The target is a nitrogen regulatory protein P-II from Flavobacteriales, a member of a widespread family that helps cells sense and respond to their nitrogen status; the chain used here may be one domain of it.

Target sequence: MKLLLITAITEFEKDVKNILVKSGAKSFTYHEVRGFKNEKDSNVLENWFASSYSETESLLFTVFVSAENSVQILEKVKEFNAKQESLSNIHIALVALEEQF

The site mixes strands, loops and helix ends. Much of it is acidic: E11, E13, D15, E32, E39 and E57. K14 and K17 add positive charge, while I9, F12, Y30, Y53, L59 and F80 offer greasy or aromatic surface. The binder is a 92-residue helical miniprotein.

Starting binder sequence: SEEREEELEERLKRLMLALRGLIHVSSPEERPTFQAALREVRRVDRAHAPPEEILRVLEDVKRVLAAAKGVPKEAIDEVLKKIEKVVAVLRQ

Modelled complex:
Amino acid sequence: MKLLLITAITEFEKDVKNILVKSGAKSFTYHEVRGFKNEKDSNVLENWFASSYSETESLLFTVFVSAENSVQILEKVKEFNAKQESLSNIHIALVALEEQF
Amino acid sequence: SEEREEELEERLKRLMLALRGLIHVSSPEERPTFQAALREVRRVDRAHAPPEEILRVLEDVKRVLAAAKGVPKEAIDEVLKKIEKVVAVLRQ
Repeated sequence: MKLLLITAITEFEKDVKNILVKSGAKSFTYHEVRGFKNEKDSNVLENWFASSYSETESLLFTVFVSAENSVQILEKVKEFNAKQESLSNIHIALVALEEQF
Repeated sequence: SEEREEELEERLKRLMLALRGLIHVSSPEERPTFQAALREVRRVDRAHAPPEEILRVLEDVKRVLAAAKGVPKEAIDEVLKKIEKVVAVLRQ
């Protein structure tokens, strides 16, 4: 069993749900979060006074799936991101579990 | 029809992405106004609102764009183009 942490802008909610369902995820949870992105690559830009940062309305999905289904999900997210006309991407992290209940 | 509703959802998604692009290049003073417009489009999309409510929200977006002062014309034109696509689907 693997844990997937998926973040995406709220506009991609249906796209993430479709990827999960078609890849065999039976249930998952998600909630609203604020995404933060520093739009410049300097330490000065990490200062909140600078107007070059942005916050976005985003979603965080928490998904427990089989290792086989996690591979399929990762592949579909990669395909989605490669086809995006916008520069916003679905972000995904795969976490191995030591224990689960 | 399911095909029409799926096309409507895709067009609304593309409109919201264009609004995000406009917000990114908008002045800090005007940004909250455009963020509120984006949230209204998102609301009618998530609610599967009837066409007349979607059209009212789109007219509100047009009014906000017409009053915009610190936004490149290209960004405004891109959002207007996406609005026209949504309207076209609603008229089918």

Nothing here has been measured in a lab: the structures are computed, and each effect is called from a structure prediction model's own score for the interface. At the outset the model does not settle on any one way of docking this binder. Each trial edits the best design so far, the incumbent, and an edit is carried forward only if the new design ranks higher.

Trial 1 makes the edit H24F, near the end of the binder's helix 1. Predicted binding is essentially unchanged, and the incumbent stays. Neither histidine nor phenylalanine gives a docking the model trusts, so there are no contacts to explain the result.

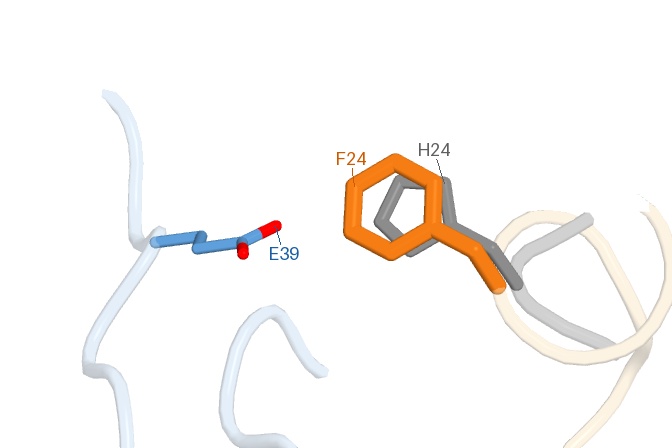
H24F on the binder, with the target's E39; the old side chain is gray, the new one orange and the target blue. Dashes in these pictures mark polar contacts in a single prediction; the text follows the consensus of the predictions, so the two can differ.

Trial 2 joins R20G in helix 1 with L38F in helix 2. The pair ranks lower, so the incumbent stays. Again no dependable interface exists before or after. R20G removes a long, charged side chain and L38F swaps one greasy group for a larger one, but the model cannot say which edit matters.

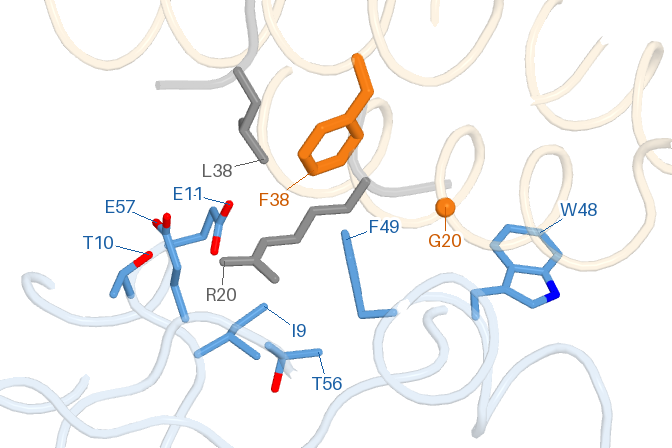
R20G and L38F on the binder, with target residues including I9, E11, T56 and E57.

Trial 3 combines H24K with A36R in helix 2. The prediction shows no real difference, and neither edit is kept. Even so, K24 now forms a salt bridge with the target's E39, as opposite charges should allow, while R36 finds no steady partner. One new contact is evidently not enough to lift this design.

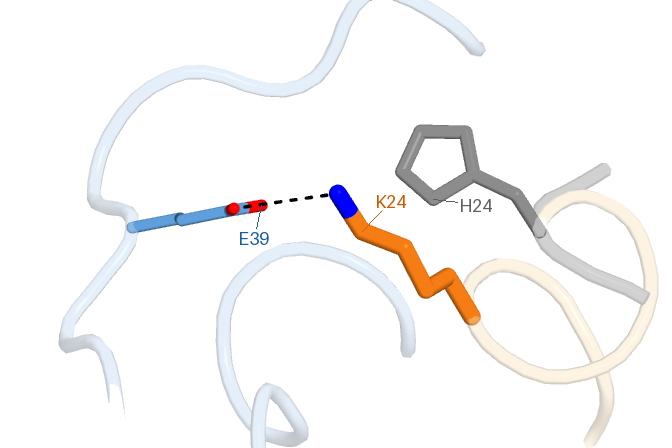
H24K on the binder, with the target's E39.

Trial 4 makes the edit E9D, in helix 1. It comes out ahead in the prediction, and D9 joins the incumbent. With E9 there is no settled docking; with D9 the aspartate packs against the target's K14 and forms a salt bridge with it. Both residues are acidic, so charge alone cannot explain the gain; the shorter side chain may simply fit better beside K14.

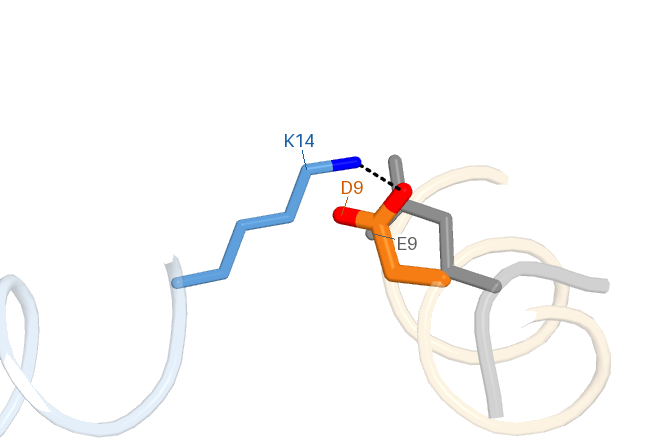
E9D on the binder, with the target's K14.

Trial 5 tests D9K+R20K, both in helix 1. Predicted binding is far weaker, and the incumbent stays. Before the edits, D9 pairs with K14, while R20 packs on I9 and E11 and forms a salt bridge with E11. Afterwards the docking is no longer reliable. A lysine at 9 would probably repel K14, whereas R20K keeps its positive charge; the trial does not separate their effects.

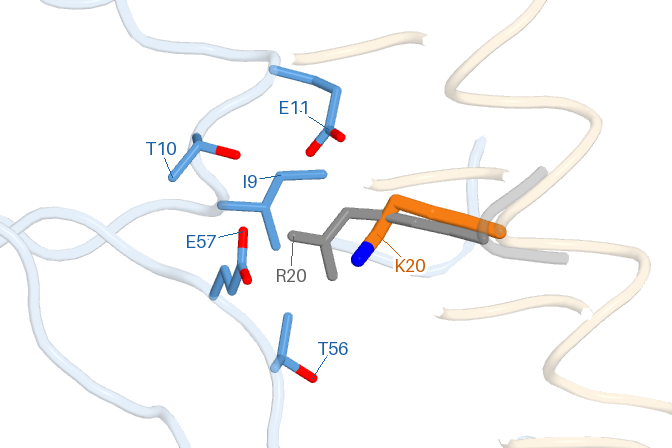
R20K on the binder, with target residues including I9, E11, T56 and E57.

Trial 6 makes the edit D9V alone. It is expected to hurt, and D9 stays. Valine has no charge to offer K14, so the salt bridge cannot form, and the model loses its trusted docking. This time the effect belongs to position 9 by itself.

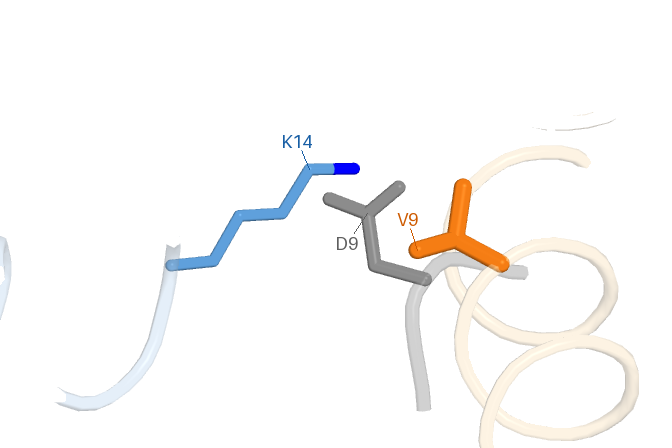
D9V on the binder, with the target's K14.

Trial 7 pairs R31E with L38V, both in helix 2. The result ranks lower than the incumbent, which is kept. R31 only grazes the target's S52, and L38 has an equally light touch on E11. Contacts this slight do not explain why the docking becomes uncertain, and the two edits cannot be told apart.

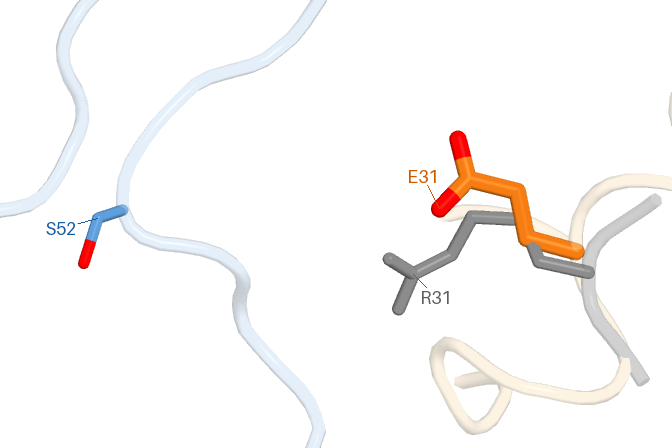
R31E on the binder, with the target's S52.

Trial 8 joins L38K and R42Y, one helical turn apart in helix 2. Predicted binding is much stronger, and both edits are carried forward. L38 makes only a marginal contact with E11, but K38 forms salt bridges with E11 and E57. R42 gives up its own salt bridges to those two acids; as tyrosine, it packs on T10 and E13 and hydrogen-bonds to E13. A likely reason for the gain is that a positive charge at 38 suits this acidic patch better than leucine does. The whole docking also shifts, with I23 and Q35 now reaching Y53, so the credit remains shared.

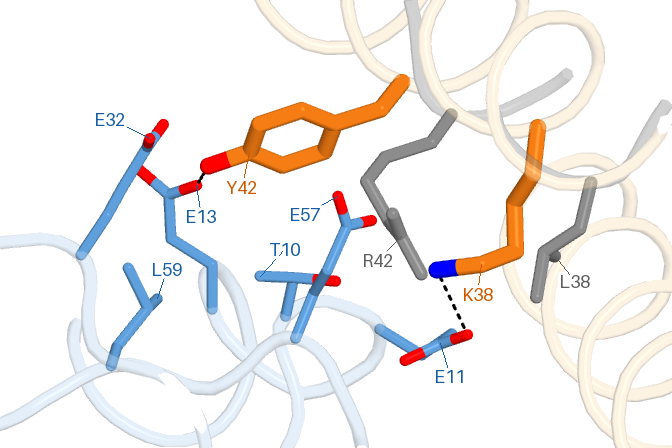
L38K and R42Y on the binder, with target residues including T10, E11, E13 and E57.

Trial 9 tests R20D+D45L, in helices 1 and 2. The pair falls far behind in the prediction, and the incumbent stays. R20 packs on I9 and E11; D20 instead sets a negative charge near E11, where repulsion is likely. D45 holds K14 through a salt bridge and a backbone hydrogen bond, and L45 makes no lasting contact. Contacts from D9, L17 and I23 disappear too, so the loss cannot be pinned on one edit.

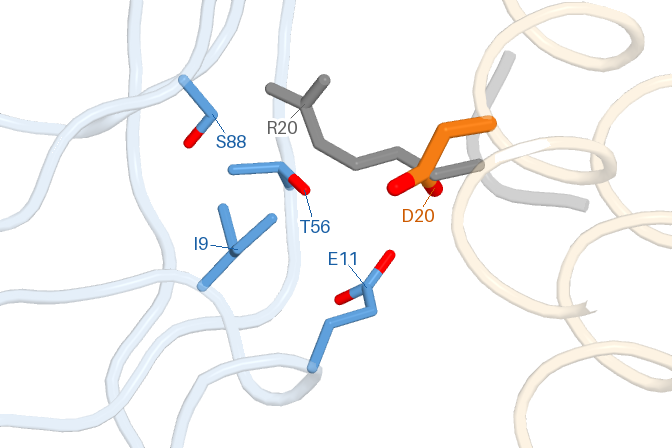
R20D on the binder, with the target's I9, E11, T56 and S88.

Trial 10 combines D9W and M16R, both in helix 1. It ranks level with the incumbent, which is retained. W9 loses the salt bridge with K14 but still packs on it, and on D15; R16 packs on E11, as M16 does. The broad tryptophan surface may make up for some of the lost charge pairing, though M16R could also contribute.

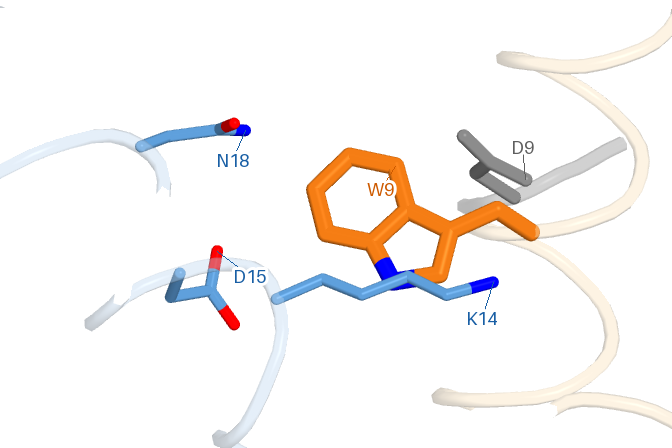
D9W on the binder, with the target's K14, D15 and N18.

Trial 11 tests L17T+R20S, in helix 1. Predicted binding drops sharply, and neither edit is kept. L17 packs on E11 and F12, while T17 makes only passing contact with E11 and S86. S20 hydrogen-bonds to E11 but no longer packs as R20 does. Both replacements are smaller, which probably costs buried surface. Several contacts with Y53 vanish as well, and the two edits are not separated.

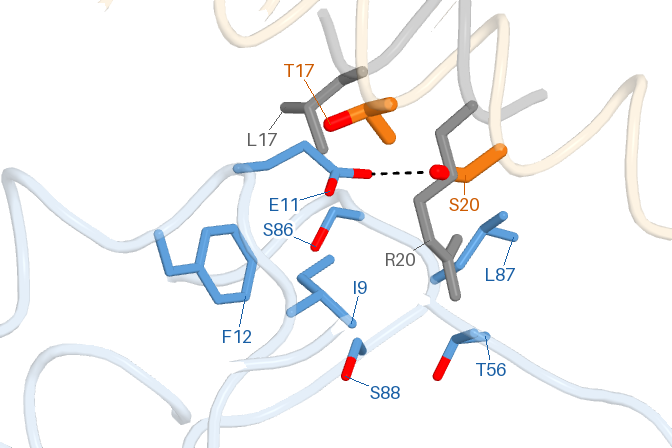
L17T and R20S on the binder, with target residues including I9, E11, F12 and T56.

Trial 12 pairs K13F in helix 1 with R39P in helix 2. The design is predicted to bind far less well, and the incumbent stays. K13 forms a salt bridge with D15, and R39 packs on and pairs with E57; both charges are lost, along with any dependable docking. Proline also tends to disrupt a helix, a plausible added cost, but either edit could be responsible.

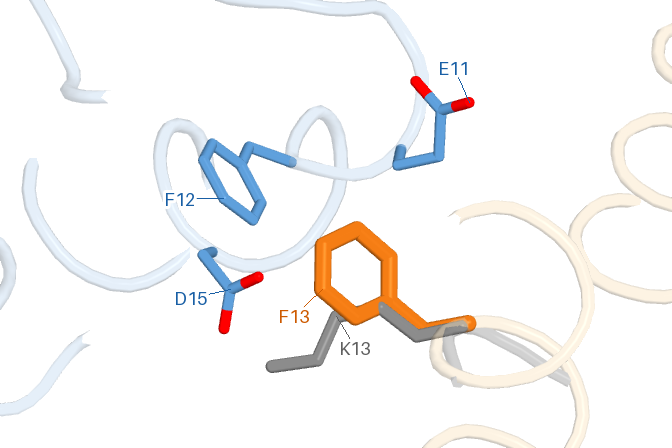
K13F laid onto the earlier design's pose, with the target's E11, F12 and D15.

Trial 13 makes the edit R20H alone. It is predicted to diminish binding, so R20 stays. H20 packs on T56 but gives up I9 and E11, and D45 loses its backbone hydrogen bond to K14. Histidine is shorter than arginine and often uncharged, which may make it a poorer neighbor for I9 and E11.

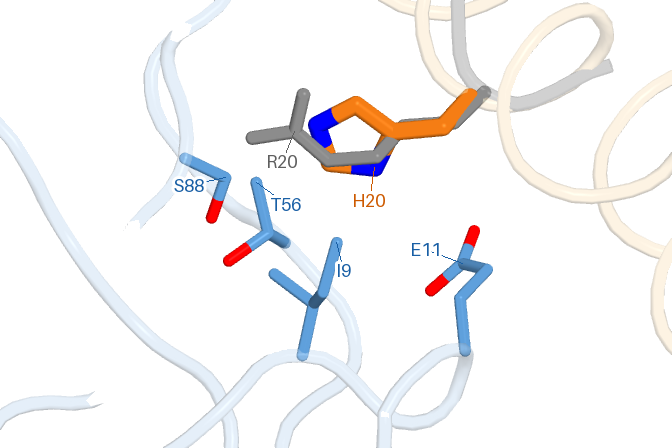
R20H on the binder, with the target's I9, E11, T56 and S88.

Trial 14 joins H24K with H48D, in the loop after helix 2. The pair ranks higher, and both edits enter the incumbent. H24 and H48 each make only faint contact, with Y53 and K14 respectively. K24 forms a salt bridge with E39 and a backbone-to-backbone hydrogen bond with Y53, while D48 forms a salt bridge with K14. Each new charge faces its opposite, a reasonable source of the gain. K13 and R39 also pick up contacts, and the trial does not show how the benefit divides.

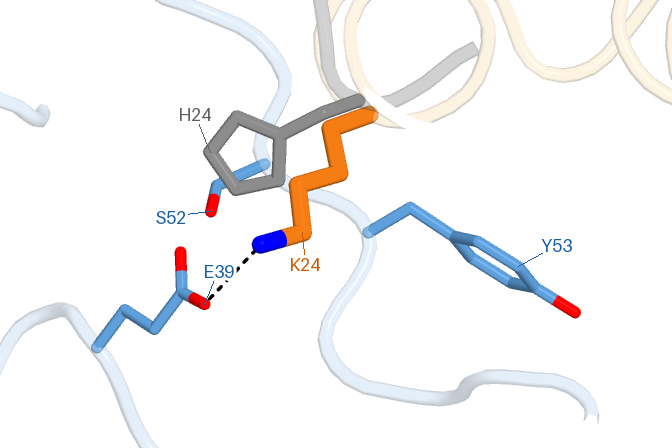
H24K on the binder, with the target's E39, S52 and Y53.

Trial 15 tests S27P, in the loop between helices 1 and 2, with E40A in helix 2. Predicted binding barely moves, and the incumbent stays. Neither position has a steady target contact before or after, which fits the flat result. The salt bridge between R39 and E32 does disappear, apparently at little cost.

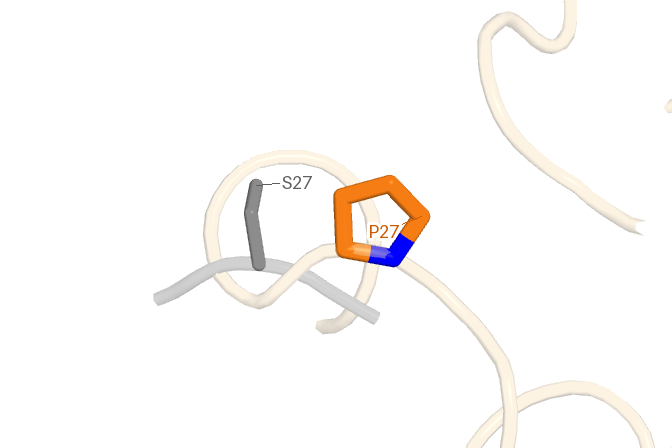
S27P on the binder, with no target residue close enough to be drawn.

Trial 16 repeats S27P, now with V64T in helix 3. The new design is on a par with the incumbent, which is kept. Both positions again lie away from the target. R31 and Q35 lose their contacts with Y53, and R39 its salt bridge with E32, yet the ranking holds; the contacts do not explain why.

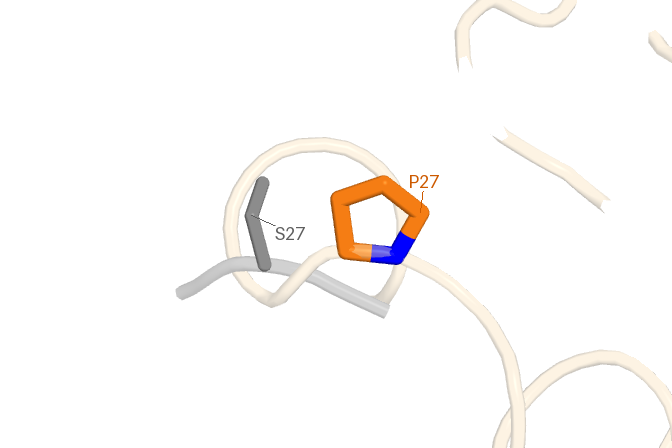
S27P on the binder in the second pairing, with no target residue close enough to be drawn.

Trial 17 makes the edit K38Y alone. Predicted binding is far weaker, and K38 stays. Y38 keeps a hydrogen bond to E11 but cannot form the salt bridges K38 makes with E11 and E57. Loss of that positive charge is the likeliest reason. The docking also shifts, and M16, R31 and Q35 lose contacts.

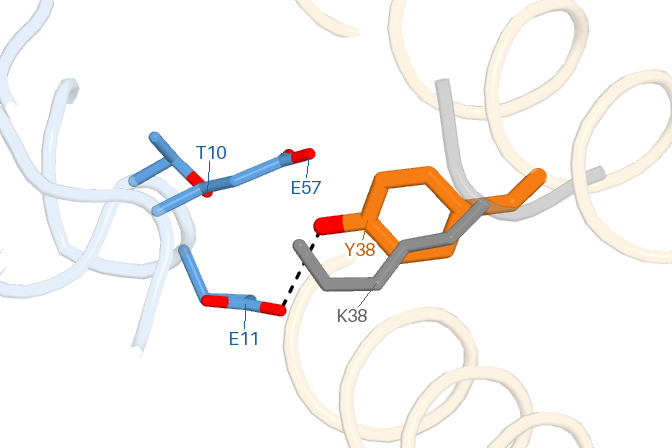
K38Y on the binder, with the target's T10, E11 and E57.

The overall best is therefore the incumbent from trial 14, which carries E9D, H24K, L38K, R42Y and H48D. It ranks far above the starting design, and the model now docks it with confidence.

Final binder sequence: SEEREEELDERLKRLMLALRGLIKVSSPEERPTFQAAKREVYRVDRADAPPEEILRVLEDVKRVLAAAKGVPKEAIDEVLKKIEKVVAVLRQ

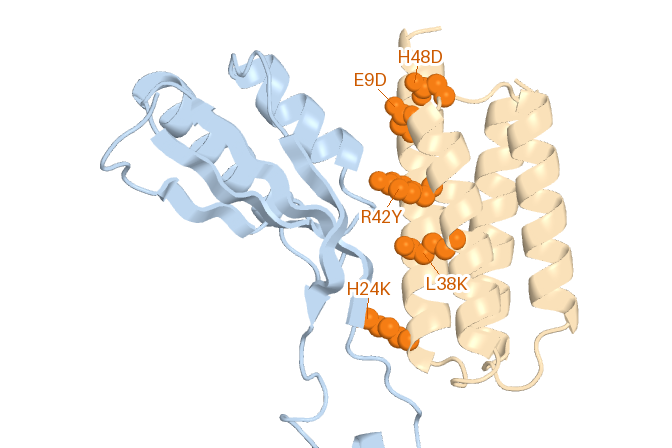
The whole final complex, with the target pale blue, the binder pale orange and the side chains that differ from the start as orange spheres.

What the predictions favor is a binder that matches its charges to this target's. Position 38 carries the clearest lesson: facing E11 and E57, it wants a lysine, and tyrosine's polarity is no substitute. Position 20 wants arginine beside I9 and E11. Histidine alone ranks lower there, and glycine, lysine, aspartate and serine all fall behind too, though each of those came with a second edit.

Around K14, the predictions favor acids. Aspartate at 9 beats both glutamate and valine, although tryptophan breaks even when paired with M16R. D45 and D48 also reach K14, but their edits were tested only in pairs. K24 opposite E39 helps alongside H48D, yet made no difference in its earlier pairing.

L17 appears to supply useful greasy contact with F12, and K13 and R39 supply positive charge near acids; the evidence for all three comes from paired edits. Y42 suits T10 and E13 in the model, but it arrived together with K38. I23 and Q35 touch Y53 and R46 pairs with E13, though no trial edits them.

The things to avoid are acids facing E11, lysine facing K14, small replacements where L17 and R20 pack, and proline within helix 2. Of these, none was tested alone, so they are cautions rather than rules. Position 27, away from the target, seems free to change, but edits there bring no predicted gain.